The Tryptophan Loop: Edits to a Minibinder on a Bacterial Acetyltransferase

Let me start with a tryptophan. It sat in a surface loop of the target, a GNAT family acetyltransferase from Bacillaceae, with a proline just before it and a leucine just after. Enzymes of this family typically move an acetyl group from acetyl-CoA onto another molecule. Here is the target's sequence: MNYSTASLKGEDLVSCVELFRTIFQSAPWLESWSVPAVEERLRDLMNTPKSFGLALYAEGKMIGFTIGNSRRTSGGWNFYIAEFCIDNRLQGRGAGSFLMRSLEEFLEEKGVSSINLLTSHAGDAADFYIKNGFVEKENRIVMVKQT

The tryptophan was W29, and its neighbors P28, L30, E31, S32 and W33 made up most of the site. The binder was a small helical protein of 76 residues: SRNLTMSPEELRAELAKLRARYPNINPDAPILQLIEGLSNSRRPDSRRLGAVIRHARDTGDEATLARVRALMKEPQ

Predicted starting complex, target first:
């Protein structure tokens, strides 16, 4: 399988919206997303300061993408992955690892020293990130307050 | 040989676990989509839940299907 990546640009928004809805409205997520809601989310991510994203292509078709932003820390630059998704029908063919390695190469060139994200416990997503060198930070928690 | 039924209490517990794993799951998701996602899960308890719902659909067990639909819509 021949994969390639390209930096996400504003003109990619329509393709990203369609792909996002296809992925997350399908099993196992089975979410409900309107086009305007996804468009708002992805546009906001693309307009976040220090944002960066990559599209993943196979045979000229976008089959995945990632979007995140760099954040200054006391020890350097951290990149937060806000979205990382691969077409469900192409899972298990190295596409996710290729996109991750491409992202890491770009971030290393930019002097980013760490990457973080939030993902569900005990799922295929967590296993994917562990396989790609992520570790769980047991000293940090997510706190939620309903409003 | 597999157990293709669940008590109402067991069904509630298993669906609550699904909803905790996917907190944004559509409460109106069609039964066929639930069966597909559960059947393809790598978790044995999810696959059993999928089999129970599939069996209810295949045998016309409308009471079980109605209970599944109601449990998916309960406030979390």
């Amino acid at each position: 399988m021949n994969y390639s990546t390209a930096s996400l640009k504003g003109e990619d928004l329509v393709s990203c919206v369609e792909l996002f809805r296809t992925i997350f409205q399908s099993a196992p997520w089975l979410e409900s997303w309107s086009v305007p809601a996804v468009e708002e989310r992805l546009r906001d991510l693309m307009n976040t300061p220090k944002s960066f994203g990559l599209a993943l292509y196979a045979e000229g078709k976008m089959i995945g993408f990632t979007i995140g932003n760099s954040r200054r820390t006391s020890g350097g630059w951290n990149f937060y992955i806000a979205e990382f998704c691969i077409d469900n029908r192409l899972q298990g063919r190295g596409a996710g690892s290729f996109l991750m390695r491409s992202l890491e190469e770009f971030l290393e060139e930019k002097g980013v020293s760490s990457i973080n994200l939030l993902t569900s416990h005990a799922g295929d997503a967590a296993d994917f990130y562990i396989k790609n060198g992520f570790v769980e930070k047991e000293n940090r928690i997510v706190m939620v307050k309903q409003t | 040989s597999r157990n293709l039924t669940m008590s109402p209490e067991e069904l509630r517990a298993e669906l609550a676990k699904l909803r905790a794993r996917y907190p944004n799951i559509n409460p109106d998701a069609p039964i066929l989509q639930l069966i597909e996602g559960l059947s393809n899960s790598r978790r044995p308890d999810s696959r059993r839940l999928g089999a129970v719902i599939r069996h209810a659909r295949d045998t016309g067990d409308e009471a079980t299907l109605a209970r599944v639909r109601a449990l998916m819509k309960e406030p979390q």

No experiment stands behind this talk: the structures and the effects on binding alike were computed, and none was measured.

In the starting model, the binder met the target largely through the loop after its first helix. The binder's Y22 lay against P28 and W29, N24 against E31, and I25 against L30. N26 paired backbone to backbone with L30 and also touched S32. From the second helix, Q33 reached L30 too. Each mutant below was built on the incumbent, the best design up to that point.

1. The first mutant carried I to A at position 25, in the binder's loop. It was much less likely to bind, by the model, and the incumbent stayed. I25 had rested on the target's L30, one nonpolar side chain against another. Alanine's pose was too uncertain to read, but it has far less surface to offer a leucine, which may be the reason.

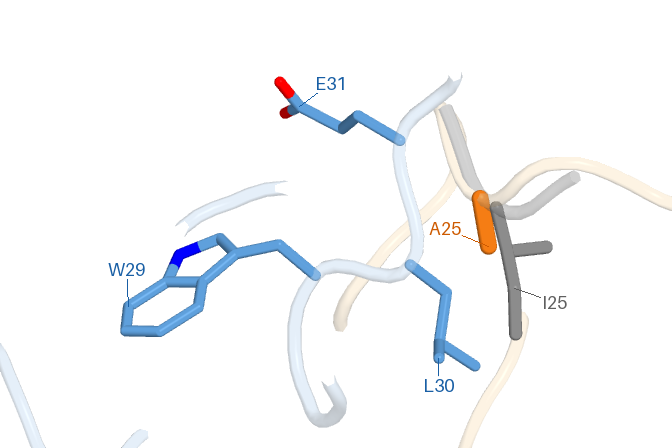
Close-up of I to A at position 25, old side chain in gray and new one in orange, with the target's W29, L30 and E31 in blue. Each close-up shows one of several predicted models, with close polar atoms joined by dashes; the text goes by what most predictions agree on, which may be fewer bonds.

2. Next came I to F at position 25. Predicted binding was greatly reduced, and the edit was dropped. Phenylalanine is nonpolar as well, so greasiness alone was evidently not enough beside L30. Its ring is bulkier than isoleucine and may not have fitted, though the model gave no reliable placement to check.

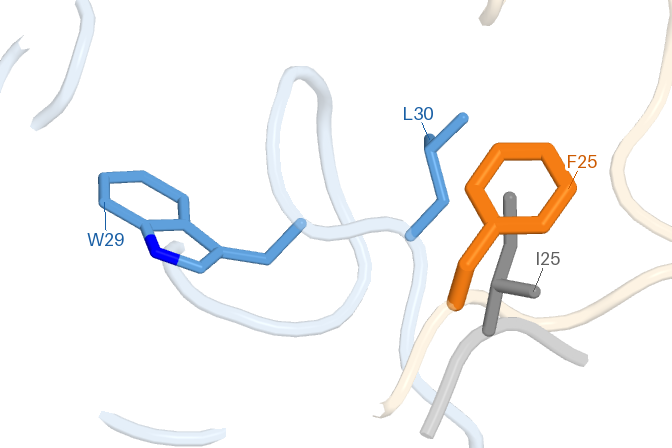
Close-up of I to F at position 25, with the target's W29 and L30.

3. This mutant had Q to W at position 33, on the second helix. The model predicted diminished binding, so the incumbent kept its glutamine. Q33 had packed against the target's L30. Tryptophan is much larger, and a likely explanation is that the space there was too small for it; its own contacts could not be trusted.

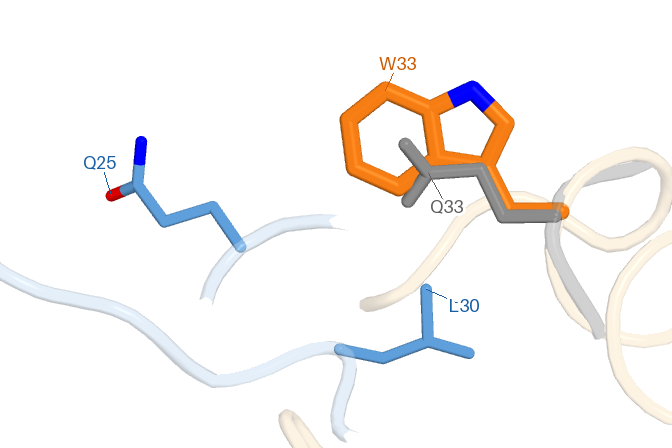
Close-up of Q to W at position 33, the variant laid onto the earlier design's pose, with the target's Q25 and L30.

4. The edit was R to F at position 43, in a loop beyond the second helix. Predicted binding was reduced, and arginine stayed. R43 had only grazed the target's A122, and the new side chain had no dependable pose. So little contact was there to lose that the contacts do not explain the result.

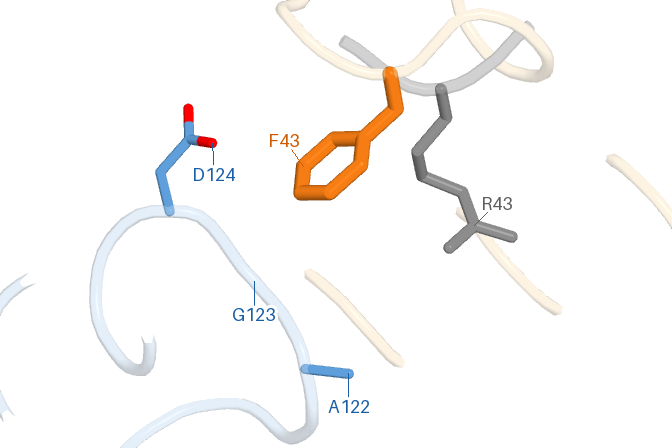
Close-up of R to F at position 43, with the target's A122, G123 and D124.

5. Two edits came together: I to T at position 25 and Q to N at position 33. By the model, this mutant was far less likely to bind, and neither edit was kept. Both original residues had packed on the target's L30. Threonine is smaller and more polar than isoleucine, a poor trade beside leucine, but the pair cannot tell us how much each edit cost.

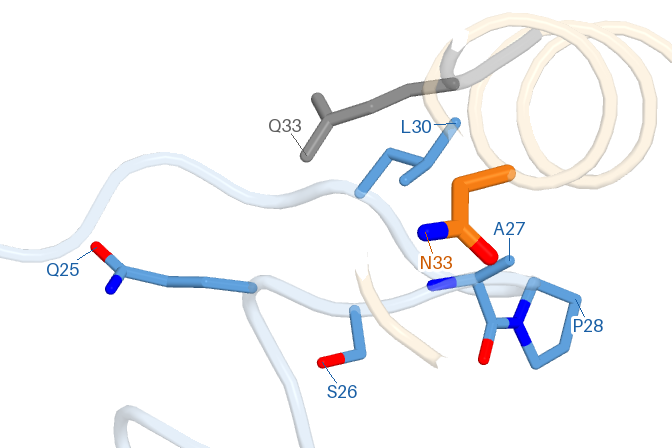
Close-up of Q to N at position 33, the variant laid onto the earlier design's pose, with the target's Q25, S26, A27, P28 and L30.

6. Another pair: Y to V at position 22 and I to F at position 25. It was predicted to diminish binding severely, and the incumbent stood. Y22 had covered P28 and W29 of the target, while I25 sat on L30. Phenylalanine at 25 had already done about as badly alone, so this mutant said little about valine at 22.

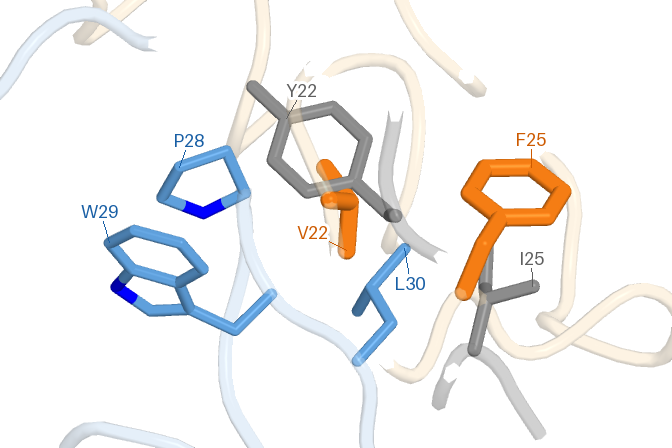
Close-up of Y to V at position 22 and I to F at position 25, with the target's P28, W29 and L30.

7. Here the edit was N to R at position 24, in the binder's loop. It was predicted to boost binding, and it was carried forward as the new incumbent. N24 had merely lain against the target's E31. R24 packed on both E31 and W33 and formed salt bridges with E31 and E83. Those opposite charges probably outweighed one drawback, the nearby positive charge of the target's R41.

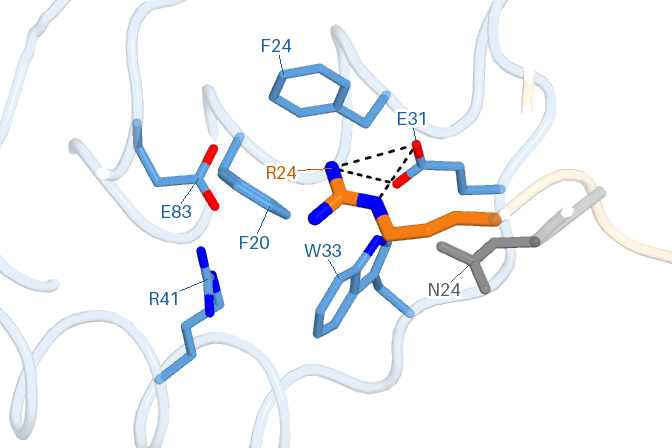
Close-up of N to R at position 24, with the target's F20, F24, E31, W33, R41 and E83.

8. On that new incumbent, the mutant combined Y to L at position 22 with L to E at position 34. Its predicted binding was much reduced, and both edits were discarded. Y22 had rested on P28 and W29; L34, on the second helix, had just brushed L30. The edits removed an aromatic ring and put a charge near a leucine. Either might have hurt, and the pair does not separate them.

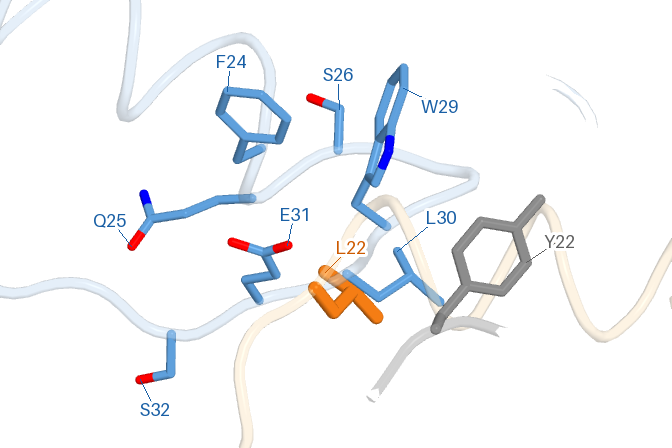
Close-up of Y to L at position 22, the variant laid onto the earlier design's pose, with the target's F24, Q25, S26, W29, L30, E31 and S32.

9. Two serines went in at once: N to S at position 26 and L to S at position 34. The mutant was far less likely to bind, by the model, and was not kept. N26 had held a backbone-to-backbone hydrogen bond with the target's L30 and packed on E31 and S32, while L34 made slight contact with L30. With no trustworthy pose for either serine, the blame could not yet be assigned.

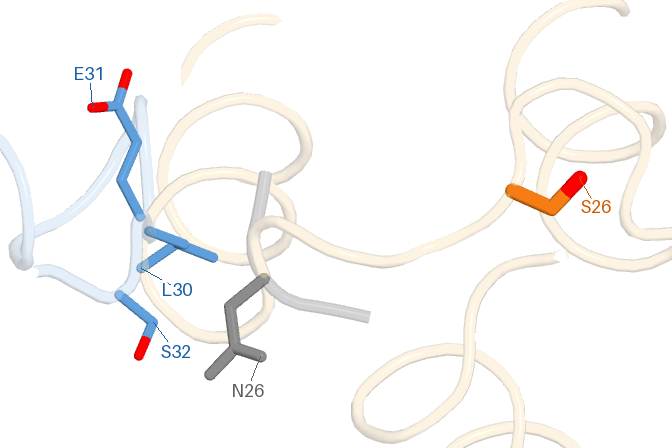
Close-up of N to S at position 26, the variant laid onto the earlier design's pose, with the target's L30, E31 and S32.

10. At position 24 the edit was R to E. The model predicted a large loss of binding, and arginine remained. This reversed the charge in front of the target's E31 and E83, the two partners of R24's salt bridges. Like charges repel, which is the probable reason, even though glutamate's exact position was unclear.

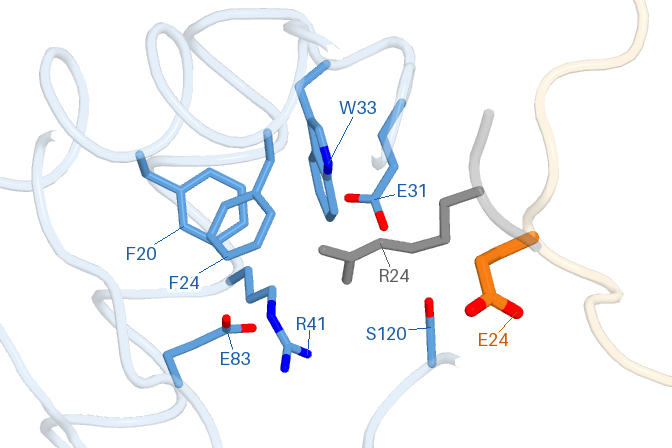
Close-up of R to E at position 24, with the target's F20, F24, E31, W33, R41, E83 and S120.

11. N to S at position 26 returned, this time alone. Predicted binding was essentially unchanged, and the incumbent kept its asparagine. Serine preserved the backbone pairing with L30 and the packing on E31, losing only the touch on S32. The backbone probably did most of the work here. It also suggests that the earlier double-serine loss came from position 34, or from the two edits combined.

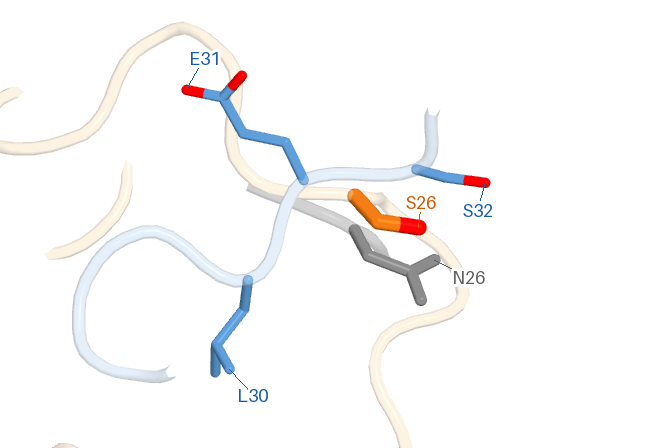
Close-up of N to S at position 26, with the target's L30, E31 and S32.

12. The same position then received N to H. This mutant was less likely to bind, by the model, and was set aside. H26 kept the backbone pairing with L30 and its place on S32, but no longer packed on E31. Elsewhere, the binder's E36 gained contact with the target's A27, while R24 lost its salt bridge to E83. That lost charge pairing may account for the drop.

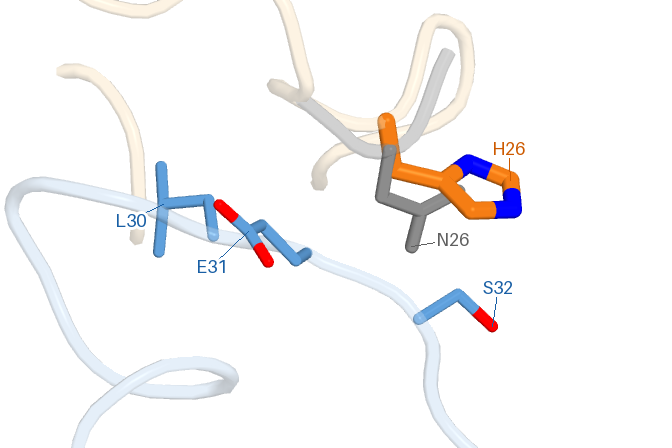
Close-up of N to H at position 26, with the target's L30, E31 and S32.

13. Back at position 24, the edit was R to H. Predicted binding fell sharply, and arginine stayed again. R24 had bridged to E31 and E83 while packing on W33. Histidine is shorter and mostly uncharged at neutral pH, so it was probably a weak substitute. Its modelled pose was not firm enough to show what remained.

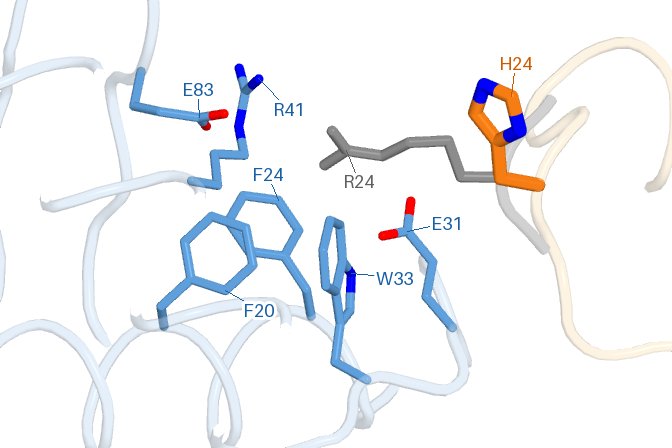
Close-up of R to H at position 24, with the target's F20, F24, E31, W33, R41 and E83.

14. The edit was A to N at position 29, farther along the binder's loop. It was predicted to diminish binding by a wide margin, and the incumbent stood. A29 had packed on the target's L30. Asparagine is larger and polar, which likely suited that nonpolar neighbor poorly, though its placement was uncertain.

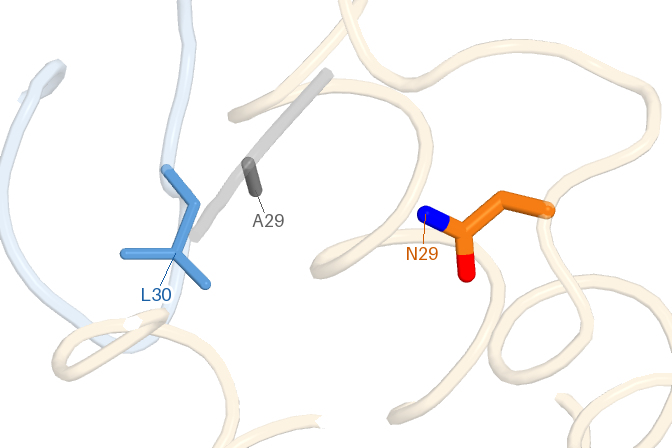
Close-up of A to N at position 29, the variant laid onto the earlier design's pose, with the target's L30.

15. Two neighboring edits were made together: R to A at position 21, at the end of the first helix, and Y to F at position 22. Predicted binding improved, and both were carried forward. A21 kept its backbone hydrogen bond to the target's S120, its packing moving from G123 to A122. F22 stayed on P28 and W29, so the hydroxyl was not needed for that contact. E36 also gained packing on A27. The credit belongs to the pair.

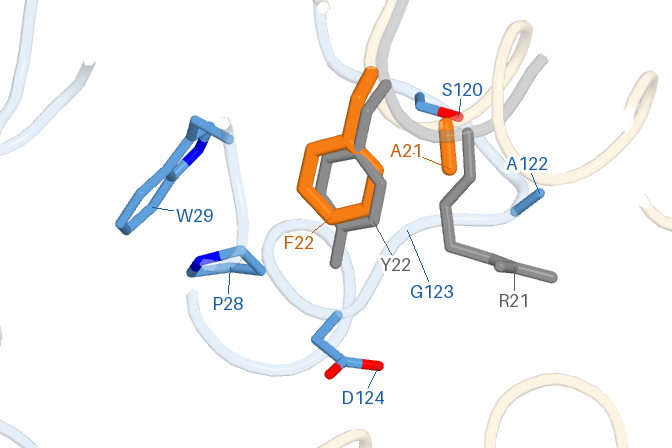
Close-up of Y to F at position 22 and R to A at position 21, with the target's P28, W29, S120, A122, G123 and D124.

16. S to T at position 41, in the loop after the second helix, added a single methyl group. Even so, the mutant was much less likely to bind, by the model, and serine was retained. S41 had hardly met the target's D124, and threonine's pose was unreliable. The contacts offer no explanation for so large a drop.

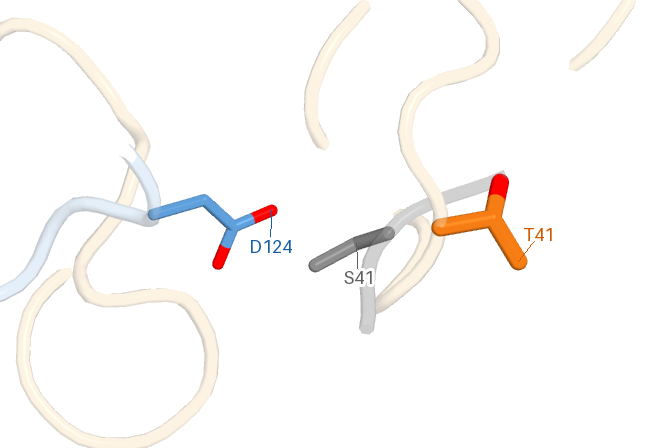
Close-up of S to T at position 41, the variant laid onto the earlier design's pose, with the target's D124.

17. Position 25 was changed once more, I to P. Predicted binding was heavily reduced, and the isoleucine remained. It had still been packing on the target's L30. Proline is smaller and makes the backbone more rigid, and either property could have disturbed the fit; no confident placement was available to decide.

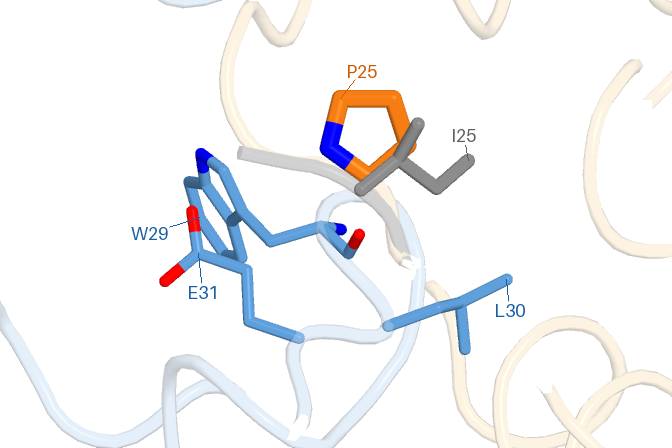
Close-up of I to P at position 25, with the target's W29, L30 and E31.

18. On the second helix, the edit was E to P at position 36. The model predicted a great loss of binding, and glutamate was kept. E36 had packed on the target's A27, and P36 retained only a faint touch. Proline also tends to disrupt helices, so the damage may have reached beyond this one contact.

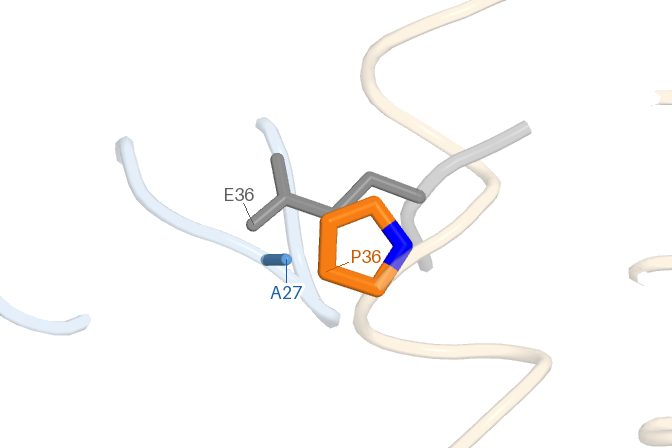
Close-up of E to P at position 36, with the target's A27.

19. The edit was Q to G at position 33, on the second helix. The mutant was more likely to bind, by the model, and became the incumbent. Q33 had packed on the target's L30, whereas G33 only skimmed A27 and L30. Less contact with a better outcome is not something this position's contacts explain. Perhaps a bulky side chain was simply not needed there.

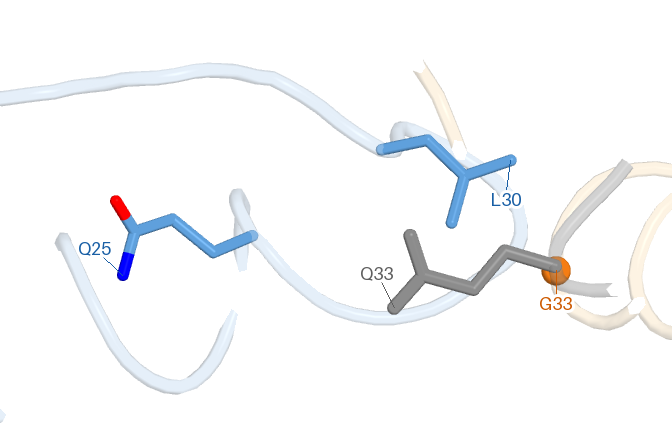
Close-up of Q to G at position 33, with the target's Q25 and L30.

That mutant was the overall best. It carried four edits, R21A, Y22F, N24R and Q33G, and was predicted to bind far better than the starting design: SRNLTMSPEELRAELAKLRAAFPRINPDAPILGLIEGLSNSRRPDSRRLGAVIRHARDTGDEATLARVRALMKEPQ

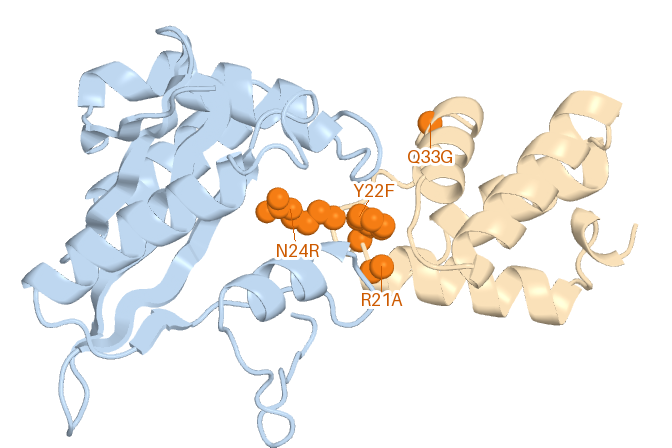
The whole final complex, target in pale blue and binder in pale orange, with the side chains that differ from the start shown as orange spheres.

So what does this target want from a binder? The predictions favor a nonpolar, closely fitted surface around L30, with a positive charge beside it.

Position 25 calls for isoleucine: alanine, phenylalanine and proline each cost a great deal alone. Position 24 calls for arginine, facing E31 and E83. Asparagine did less well, and glutamate and histidine much worse. At 22, an aromatic ring suits P28 and W29; phenylalanine came out ahead only alongside alanine at 21, and leucine and valine failed only in company.

Position 26 pairs through its backbone, so asparagine or serine serves, while histidine is less favored. Small, nonpolar alanine fits at 29, and asparagine should be avoided. Glycine was preferred at 33, where tryptophan was a poor choice. Leucine looks worth keeping at 34, where it packs on L30 in the final model, though its replacements were tested only in pairs. Keep glutamate at 36, and keep proline out of that helix position. Serine at 41 and arginine at 43 are also best left alone, for reasons the contacts do not reveal.